Minibinder variants against an archaeal Rad51-like protein

The target was the DNA recombination and repair protein Rad51-like C-terminal domain-containing protein from Archaea.

Target sequence: MKDIEAIEETSISPERLLMKRGITWIEGPGYFGKEIGFLAQETTVALLSENQTVHWIDGAHRFDPSTFFEPLRYRKCGLEEGLRRLYIGRGFTLHQLHALILRVHQETLLTKASLVVVDGLLAMFLDEQIRRYEGRAILRHCLHSLQKLSKHCAVIIIDGHVKSRLHQQLKHTVKIHADRHLHGYWQTARKRVLFLRNTNKSETTLRVLPIMRNQSQLRLGSFTSTCQVVQHPLLSIDVLPTQME

Starting minibinder sequence: GELYDPNAVRILVNKKGQLVLVQRIPGSDPNHVEVVIYTPDGELVDRYEMQLPEGDTIDEVREMIDRR

Here is the predicted structure of the unmutated complex.
């Protein structure tokens, strides 16, 4: 019988993949990945509901706590009980973001966090007037710090699709520091099915069906959907990359 | 207790069971903050600015917000 490894690969949900130690870079649609951020939100909620601590670093000035309320209720987790374990850092300038990322390593040693999310890491690098070499140096410093941290917990970096030559150059730096890269795209313009491809591994593609919850939460501008994750139908229990490079 | 740090925000709960976000407003004053209050269902209840005293604990910040 093919062993436990094959079974584990075929049954891993995106949440479980995103909970693995190391840096997972998720790249998706919307402003610096706004439309794929729900994957990190669901991962966060799963951990909070299991009494684990999460740090969320907002690099795109878009954190919205209300997006966690319905997902926590879905998992039958009290809002106060879950959210008290969520630590939020918000950078309003590139240098503030830099400082938050550098100190989060030490903070997670104290909080014993299972996950750090860096939401919209590259947004300020592209939006601020900063010299290219300085931006790259700051980015490398941030990623080095996150890489050290990732030896002890999961790290998720949320990013968008390439919009400029500078963005592509900065993404190369993220790529060489990340352990995993997931590329997400909507199957159609109706945004009912997200395909998620692991570009660093085998060709297996995971289907993700986001659950549209509440149209009024779209006014708050962030993580307004809760997703229901399904495995790839052709592999029954199953759809994750099974091959290393 | 633990000292409150507006740059490392935590979601608080007030005495009515509502969720409170306190965060620094960009600018020169690190103790100038925005307070946003939601119901557990995510409905906006209130939003205002205030000045936090330096060195307050998380509990002291919550009590100050409750008094308003």
């Amino acid at each position: 019988m093919k062993d436990i490894e094959a079974i584990e690969e075929t049954s891993i949900s995106p949440e479980r993949l995103l909970m693995k130690r190391g840096i997972t870079w998720i790249e998706g649609p919307g402003y610096f990945g706004k439309e794929i951020g729900f994957l990190a939100q669901e991962t966060t909620v799963a951990l909070l509901s299991e009494n684990q601590t999460v740090h969320w670093i907002d690099g795109a000035h878009r954190f919205d706590p209300s997006t966690f309320f319905e997902p926590l209720r879905y998992r039958k987790c009290g809002l106060e009980e879950g959210l008290r374990r969520l630590y939020i850092g918000r950078g309003f300038t590139l240098h503030q973001l830099h400082a938050l990322i550098l100190r989060v390593h030490q903070e997670t040693l104290l909080t014993k966090a299972s996950l750090v999310v860096v939401d919209g890491l590259l947004a300020m690098f592209l939006d601020e007037q900063i010299r290219r070499y300085e931006g790259r140096a700051i980015l490398r410093h941030c990623l080095h710090s996150l890489q050290k941290l990732s030896k002890h917990c999961a790290v998720i970096i949320i990013d968008g699709h390439v919009k400029s030559r500078l963005h592509q150059q900065l993404k190369h730096t993220v790529k060489i520091h990340a352990d995993r890269h997931l590329h997400g795209y909507w199957q159609t313009a109706r945004k009912r099915v997200l395909f998620l491809r692991n570009t660093n591994k085998s060709e297996t593609t995971l289907r993700v069906l986001p659950i549209m919850r509440n149209q009024s939460q779209l006014r708050l501008g962030s993580f307004t959907s809760t997703c229901q994750v399904v495995q790839h139908p052709l592999l029954s229990i199953d759809v994750l990359p099974t091959q290393m490079e | 207790g633990e000292l409150y740090d507006p740059n490392a925000v935590r979601i608080l709960v007030n005495k009515k069971g509502q969720l409170v976000l306190v965060q620094r407003i960009p600018g020169s004053d690190p103790n100038h903050v925005e307070v946003v209050i939601y119901t557990p269902d995510g409905e906006l209840v209130d939003r205002y600015e205030m000045q936090l005293p330096e060195g307050d604990t998380i509990d002291e910040v919550r009590e100050m917000i409750d008094r308003r």

Every structure and binding outcome described here was computed, and none was measured.

Trial 1 was Gln23→Met, and my guess from the predictions was that it left binding about unchanged. Gln23, on the binder's second strand, had lain against target Arg90 and hydrogen-bonded to it. Methionine has a similar reach but lacks the amide for that bond. The variant could not be placed reliably on the target, so I could not tell whether anything compensated. The starting design remained the parent sequence.

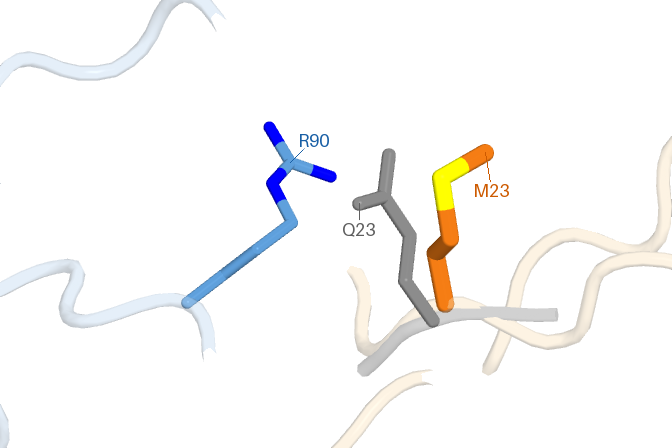
Gln23→Met beside target Arg90, with the old side chain in gray, the new one in orange and the target in blue. Here and below, any dashes link polar atoms that lie close in one sampled model; the text goes by what most predictions agree on, which may be fewer bonds.

What Tyr38→Val did to predicted binding in trial 2 was weaken it. From the binder's third strand, Tyr38 had rested on Pro65, Ser66 and Phe69, a helical patch of the target. The variant's pose was uncertain, but a short, branched valine probably could not cover the surface that an aromatic ring did. Tyrosine stayed.

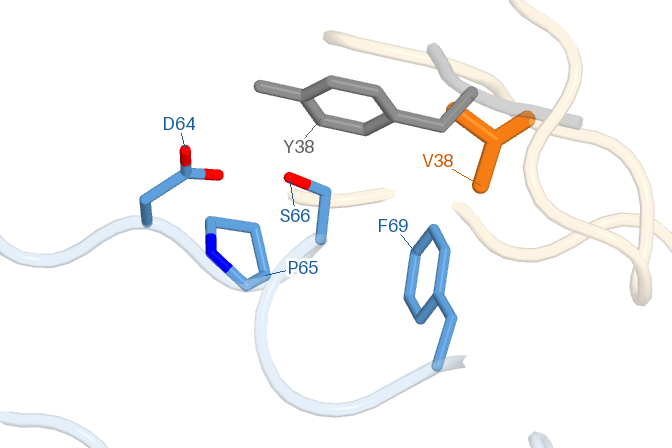
Tyr38→Val with target Asp64, Pro65, Ser66 and Phe69.

Trial 3 looked at Pro40→Met, and the predicted call was no real change in binding. This binder loop proline had only grazed target Arg73 and Leu79. A longer, flexible side chain might have reached further toward them, but there was neither a gain nor a dependable pose to suggest it had. The mutation was not kept.

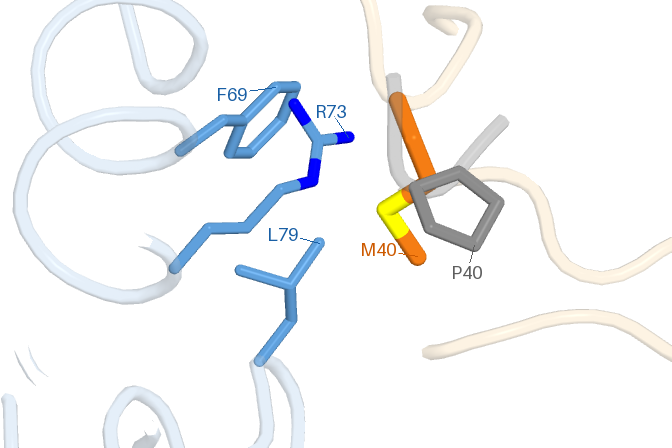
Pro40→Met with target Phe69, Arg73 and Leu79.

In trial 4, Arg24→Leu was computed to be unfavorable for binding. Arg24, on the binder's second strand, had made only glancing contact with target Phe92, and the variant gave no trustworthy pose. Leucine removed a positive charge and shortened the side chain, but so faint a contact did not explain the loss. The parent sequence kept its arginine.

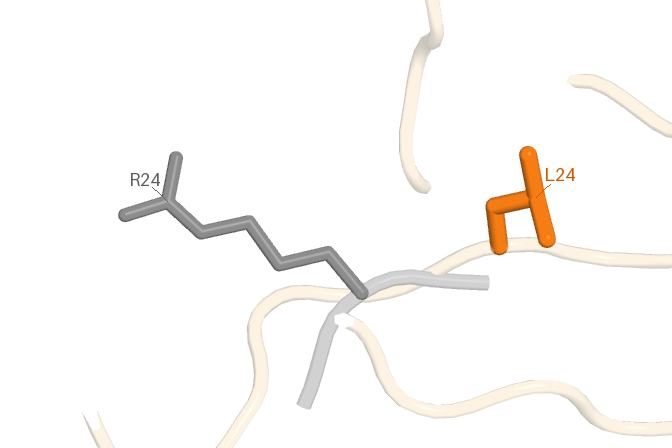
Arg24→Leu, with the variant laid onto the parent's pose and no target residue near enough to draw.

The Leu19→Ala variant of trial 5 probably bound the target about equally, according to the prediction. Leu19, also on the binder's second strand, had packed against target Phe69 and Leu79. Trimming a hydrophobic contact back to a methyl group often carries a cost, and without a settled pose I could not say why none appeared. Leucine was retained.

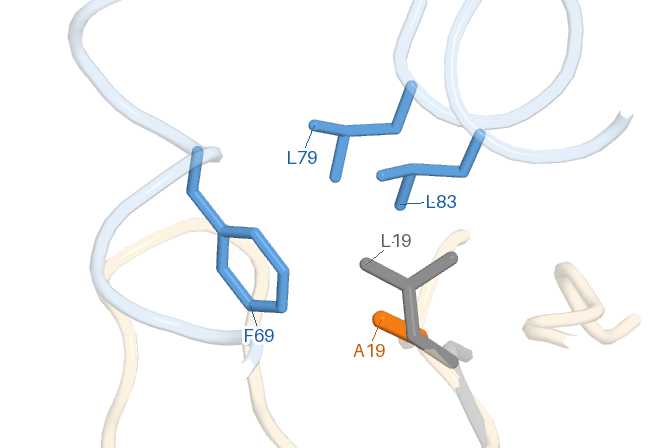
Leu19→Ala with target Phe69, Leu79 and Leu83.

For Pro26→Leu in trial 6, my reading of the prediction was that binding stayed much the same. Pro26 had sat in a binder loop against the ring of target Phe92. Either residue can offer an aromatic ring a nonpolar surface, which may be why the exchange was tolerated, although the leucine's position was unresolved. The parent sequence did not change.

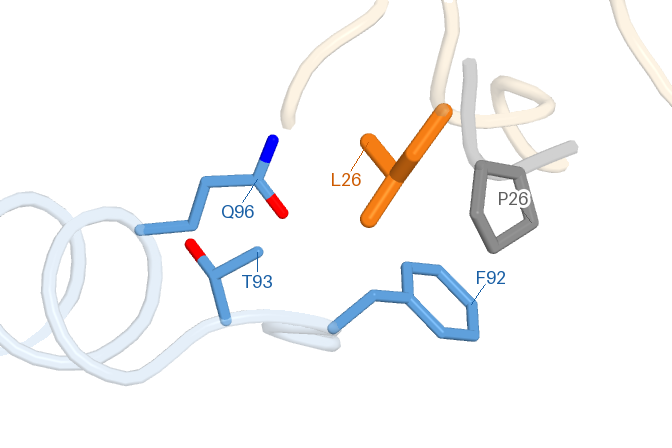
Pro26→Leu with target Phe92, Thr93 and Gln96.

The computed effect of Asp5→Ala in trial 7 was to weaken binding. Asp5, in the loop before the binder's first strand, had formed a salt bridge with Arg103 on a target helix. No reliable complex emerged for the variant, but alanine cannot pair with a charge, so loss of the bridge was the likely cause. Aspartate stayed.

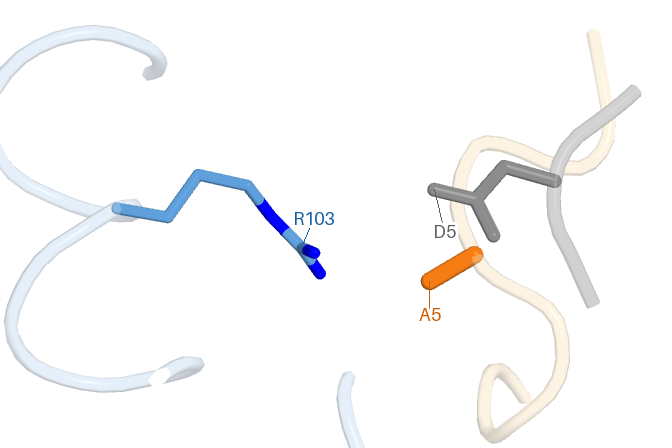
Asp5→Ala with target Arg103.

Trial 8 tested Thr39→Trp, and the predicted call was reduced binding. Thr39, in the binder loop just after Tyr38, had made no consistent contact with the target, and the variant's placement was doubtful, so the contacts offered no explanation. The bulky indole may have disturbed the loop or its neighbors, but that was speculation. The mutation was dropped.

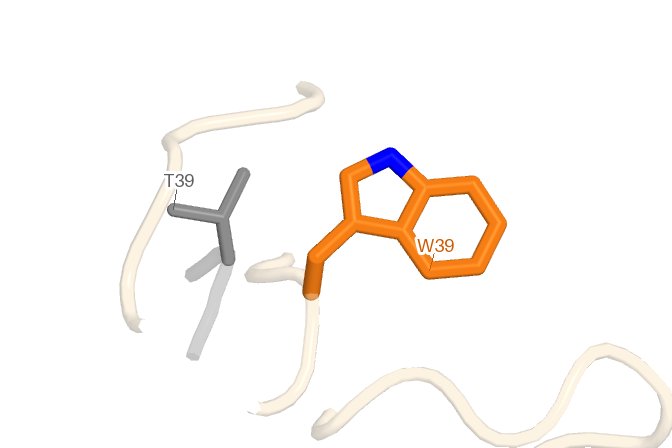
Thr39→Trp, with no target residue close enough to be shown.

Against this target, Tyr38→Asn in trial 9 was predicted to be unfavorable. It replaced the binder ring that had covered target Pro65, Ser66 and Phe69 with a small polar amide, and no convincing pose resulted. Since both nonpolar valine and polar asparagine had lost ground, I inferred that the patch favored the size and flat face of tyrosine, which remained in the parent sequence.

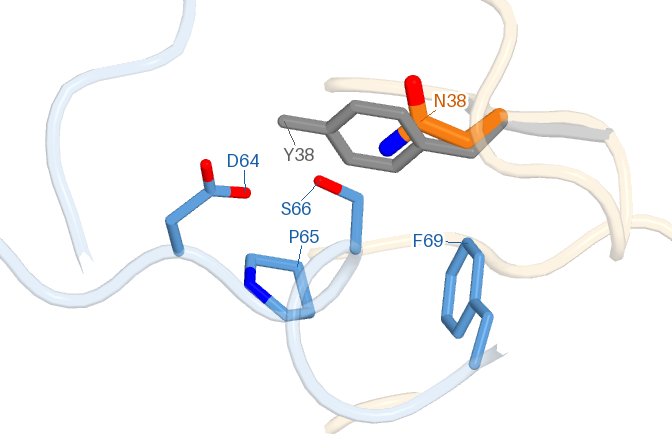
Tyr38→Asn, laid onto the parent's pose, with target Asp64, Pro65, Ser66 and Phe69.

The Ala8→Lys variant of trial 10 was predicted to bind the target better. Ala8, in the same binder loop as Asp5, had only brushed target Ile88 and Arg103. Lysine reached target Glu107 and formed a salt bridge, though it also brought its positive charge close to that of Arg103. The pose shifted, and binder Asn7 gained packing against target Gln96. The new charge pair and the resettled loop plausibly outweighed the repulsion. This variant became the parent sequence.

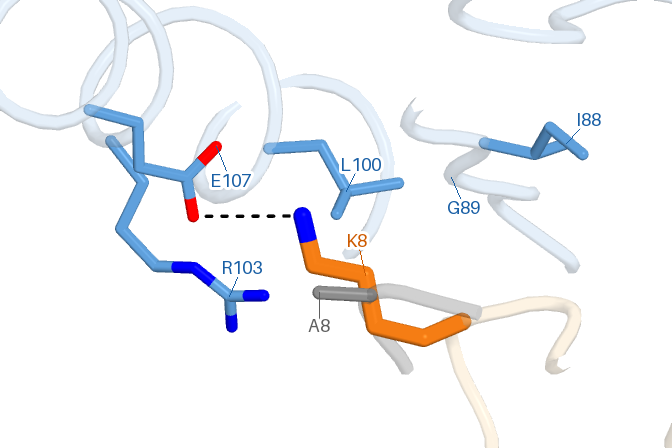
Ala8→Lys with target Ile88, Gly89, Leu100, Arg103 and Glu107.

Trial 11 was Lys8→Tyr, and my guess from the modelling was that it weakened binding. The tyrosine hydrogen-bonded to target His55 and packed against it, along with target Tyr87, Ile88, Gly89 and Glu107, but the salt bridge was gone. The binder also moved: its Arg10 picked up packing on target Tyr87, while its Asn7 lost hydrogen bonds to target Gln96 and the backbone of target Arg90. In this pose, the added packing apparently did not repay the lost polar contacts. Lysine was kept.

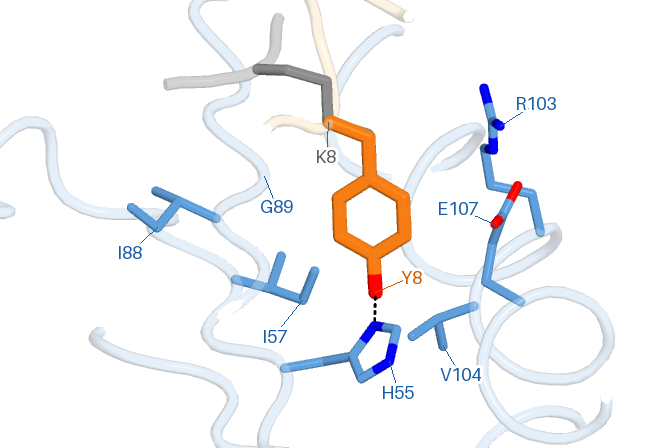
Lys8→Tyr with target His55, Ile57, Ile88, Gly89, Arg103, Val104 and Glu107.

What Tyr38→Val did in trial 12, now alongside Lys8, was weaken predicted binding greatly. In this parent sequence, binder Tyr38 had lain against target Ser66 and Phe69, and with valine there the binder had no well-defined placement. The salt bridge from Lys8 evidently could not stand in for the aromatic contact, and the mutation was again discarded.

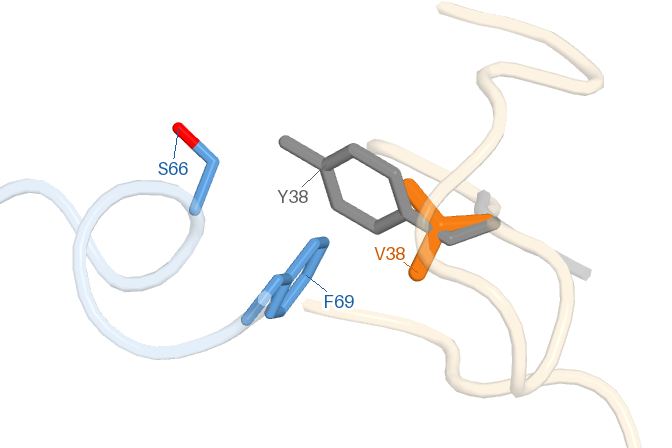
Tyr38→Val, superimposed on the parent's pose, with target Ser66 and Phe69.

Trial 13 looked at Leu21→Ile, and the predicted call was enhanced binding. This residue on the binder's second strand packed against target Pro65 both before and after, so the contacts alone did not account for the gain. Isoleucine branches at the beta carbon and generally suits strands, so it may have steadied the sheet or fitted the proline ring more closely. Ile21 joined Lys8 in the parent sequence.

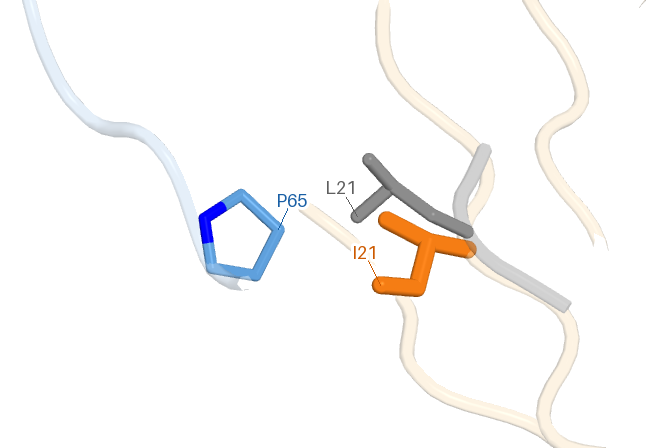
Leu21→Ile with target Pro65.

In trial 14, Lys8→Tyr, this time with Ile21 present, was computed to have essentially no effect on binding. In place of the lysine's salt bridge, the tyrosine hydrogen-bonded to target Arg103 and Glu107, and packed against both as well as target Gly89 and Leu100. The like-charge encounter with Arg103 disappeared, and the shift and loss of binder Asn7 bonds seen in trial 11 did not recur. That suggested tyrosine could match lysine when the rest of the loop held its place. The parent sequence kept Lys8.

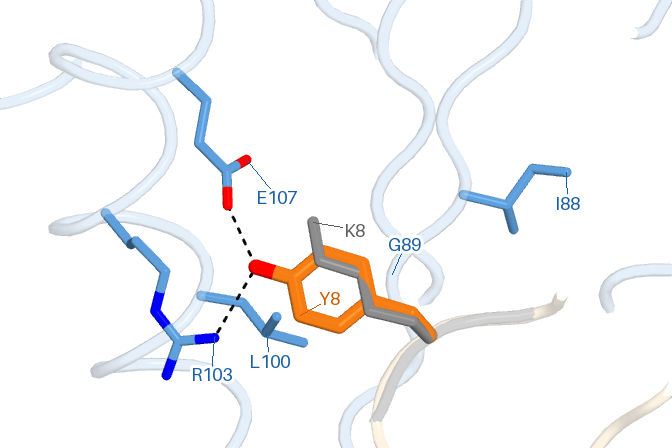
Lys8→Tyr with target Ile88, Gly89, Leu100, Arg103 and Glu107.

The Val9→Ile/Asp56→Ala variant of trial 15 probably bound the target better, as modelled. Val9, just before the binder's first strand, had packed against target Phe63, Ile88 and Arg90 and shared a backbone-to-backbone hydrogen bond with Ile88. Isoleucine kept that bond and the two hydrophobic partners but no longer packed against Arg90. Binder loop residue 56 had no persistent target contact as either aspartate or alanine. The extra carbon at position 9 may have filled the nonpolar site better, or removing a negative charge may have helped indirectly, but neither mutation was tested alone. Both were carried forward.

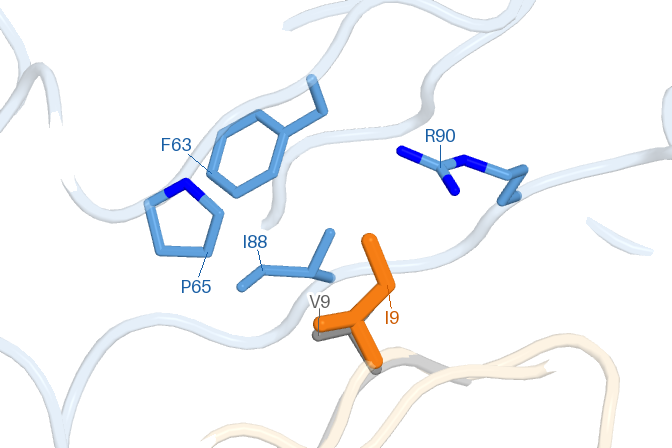
Val9→Ile with target Phe63, Pro65, Ile88 and Arg90.

The best design overall carried Ala8→Lys/Val9→Ile/Leu21→Ile/Asp56→Ala. It was predicted to bind far better than the starting design, and its interface was modelled with confidence.

Final sequence: GELYDPNKIRILVNKKGQLVIVQRIPGSDPNHVEVVIYTPDGELVDRYEMQLPEGATIDEVREMIDRR

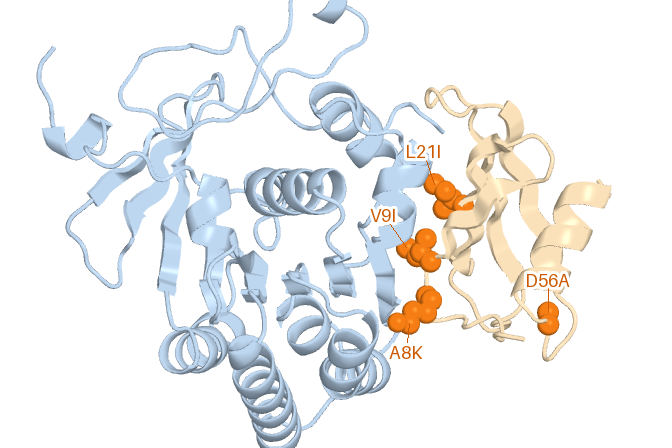
The whole final complex, with the target in pale blue, the binder in pale orange and the side chains that differ from the start as orange spheres.

Taken together, the predictions favored a binder whose early loop matched the charges on a target helix, with acidic Asp5 facing target Arg103 and long, basic Lys8 reaching target Glu107. Between them, the amide-bearing Asn7 hydrogen-bonded to target Gln96 and the backbone of target Arg90. Binder Ile9 paired its backbone with target Ile88 and, together with binder Ile11, covered the hydrophobic surface of target Phe63, Leu83 and Ile88, although the gain with Ile9 could not be separated from Asp56→Ala.

On the target's Pro65 and Phe69 patch, the predictions favored isoleucine over leucine at binder position 21 and a large aromatic side chain at position 38. They also favored keeping binder Arg24, which lay against target Phe92 in the final complex. Binder positions 19, 23, 26 and 40 each tolerated the one substitution tried in the starting design, without benefit, and tyrosine at position 8 at best equalled lysine. The changes to avoid, on these predictions, were removing the acid at position 5, putting leucine at 24 or tryptophan at 39, and above all shrinking Tyr38.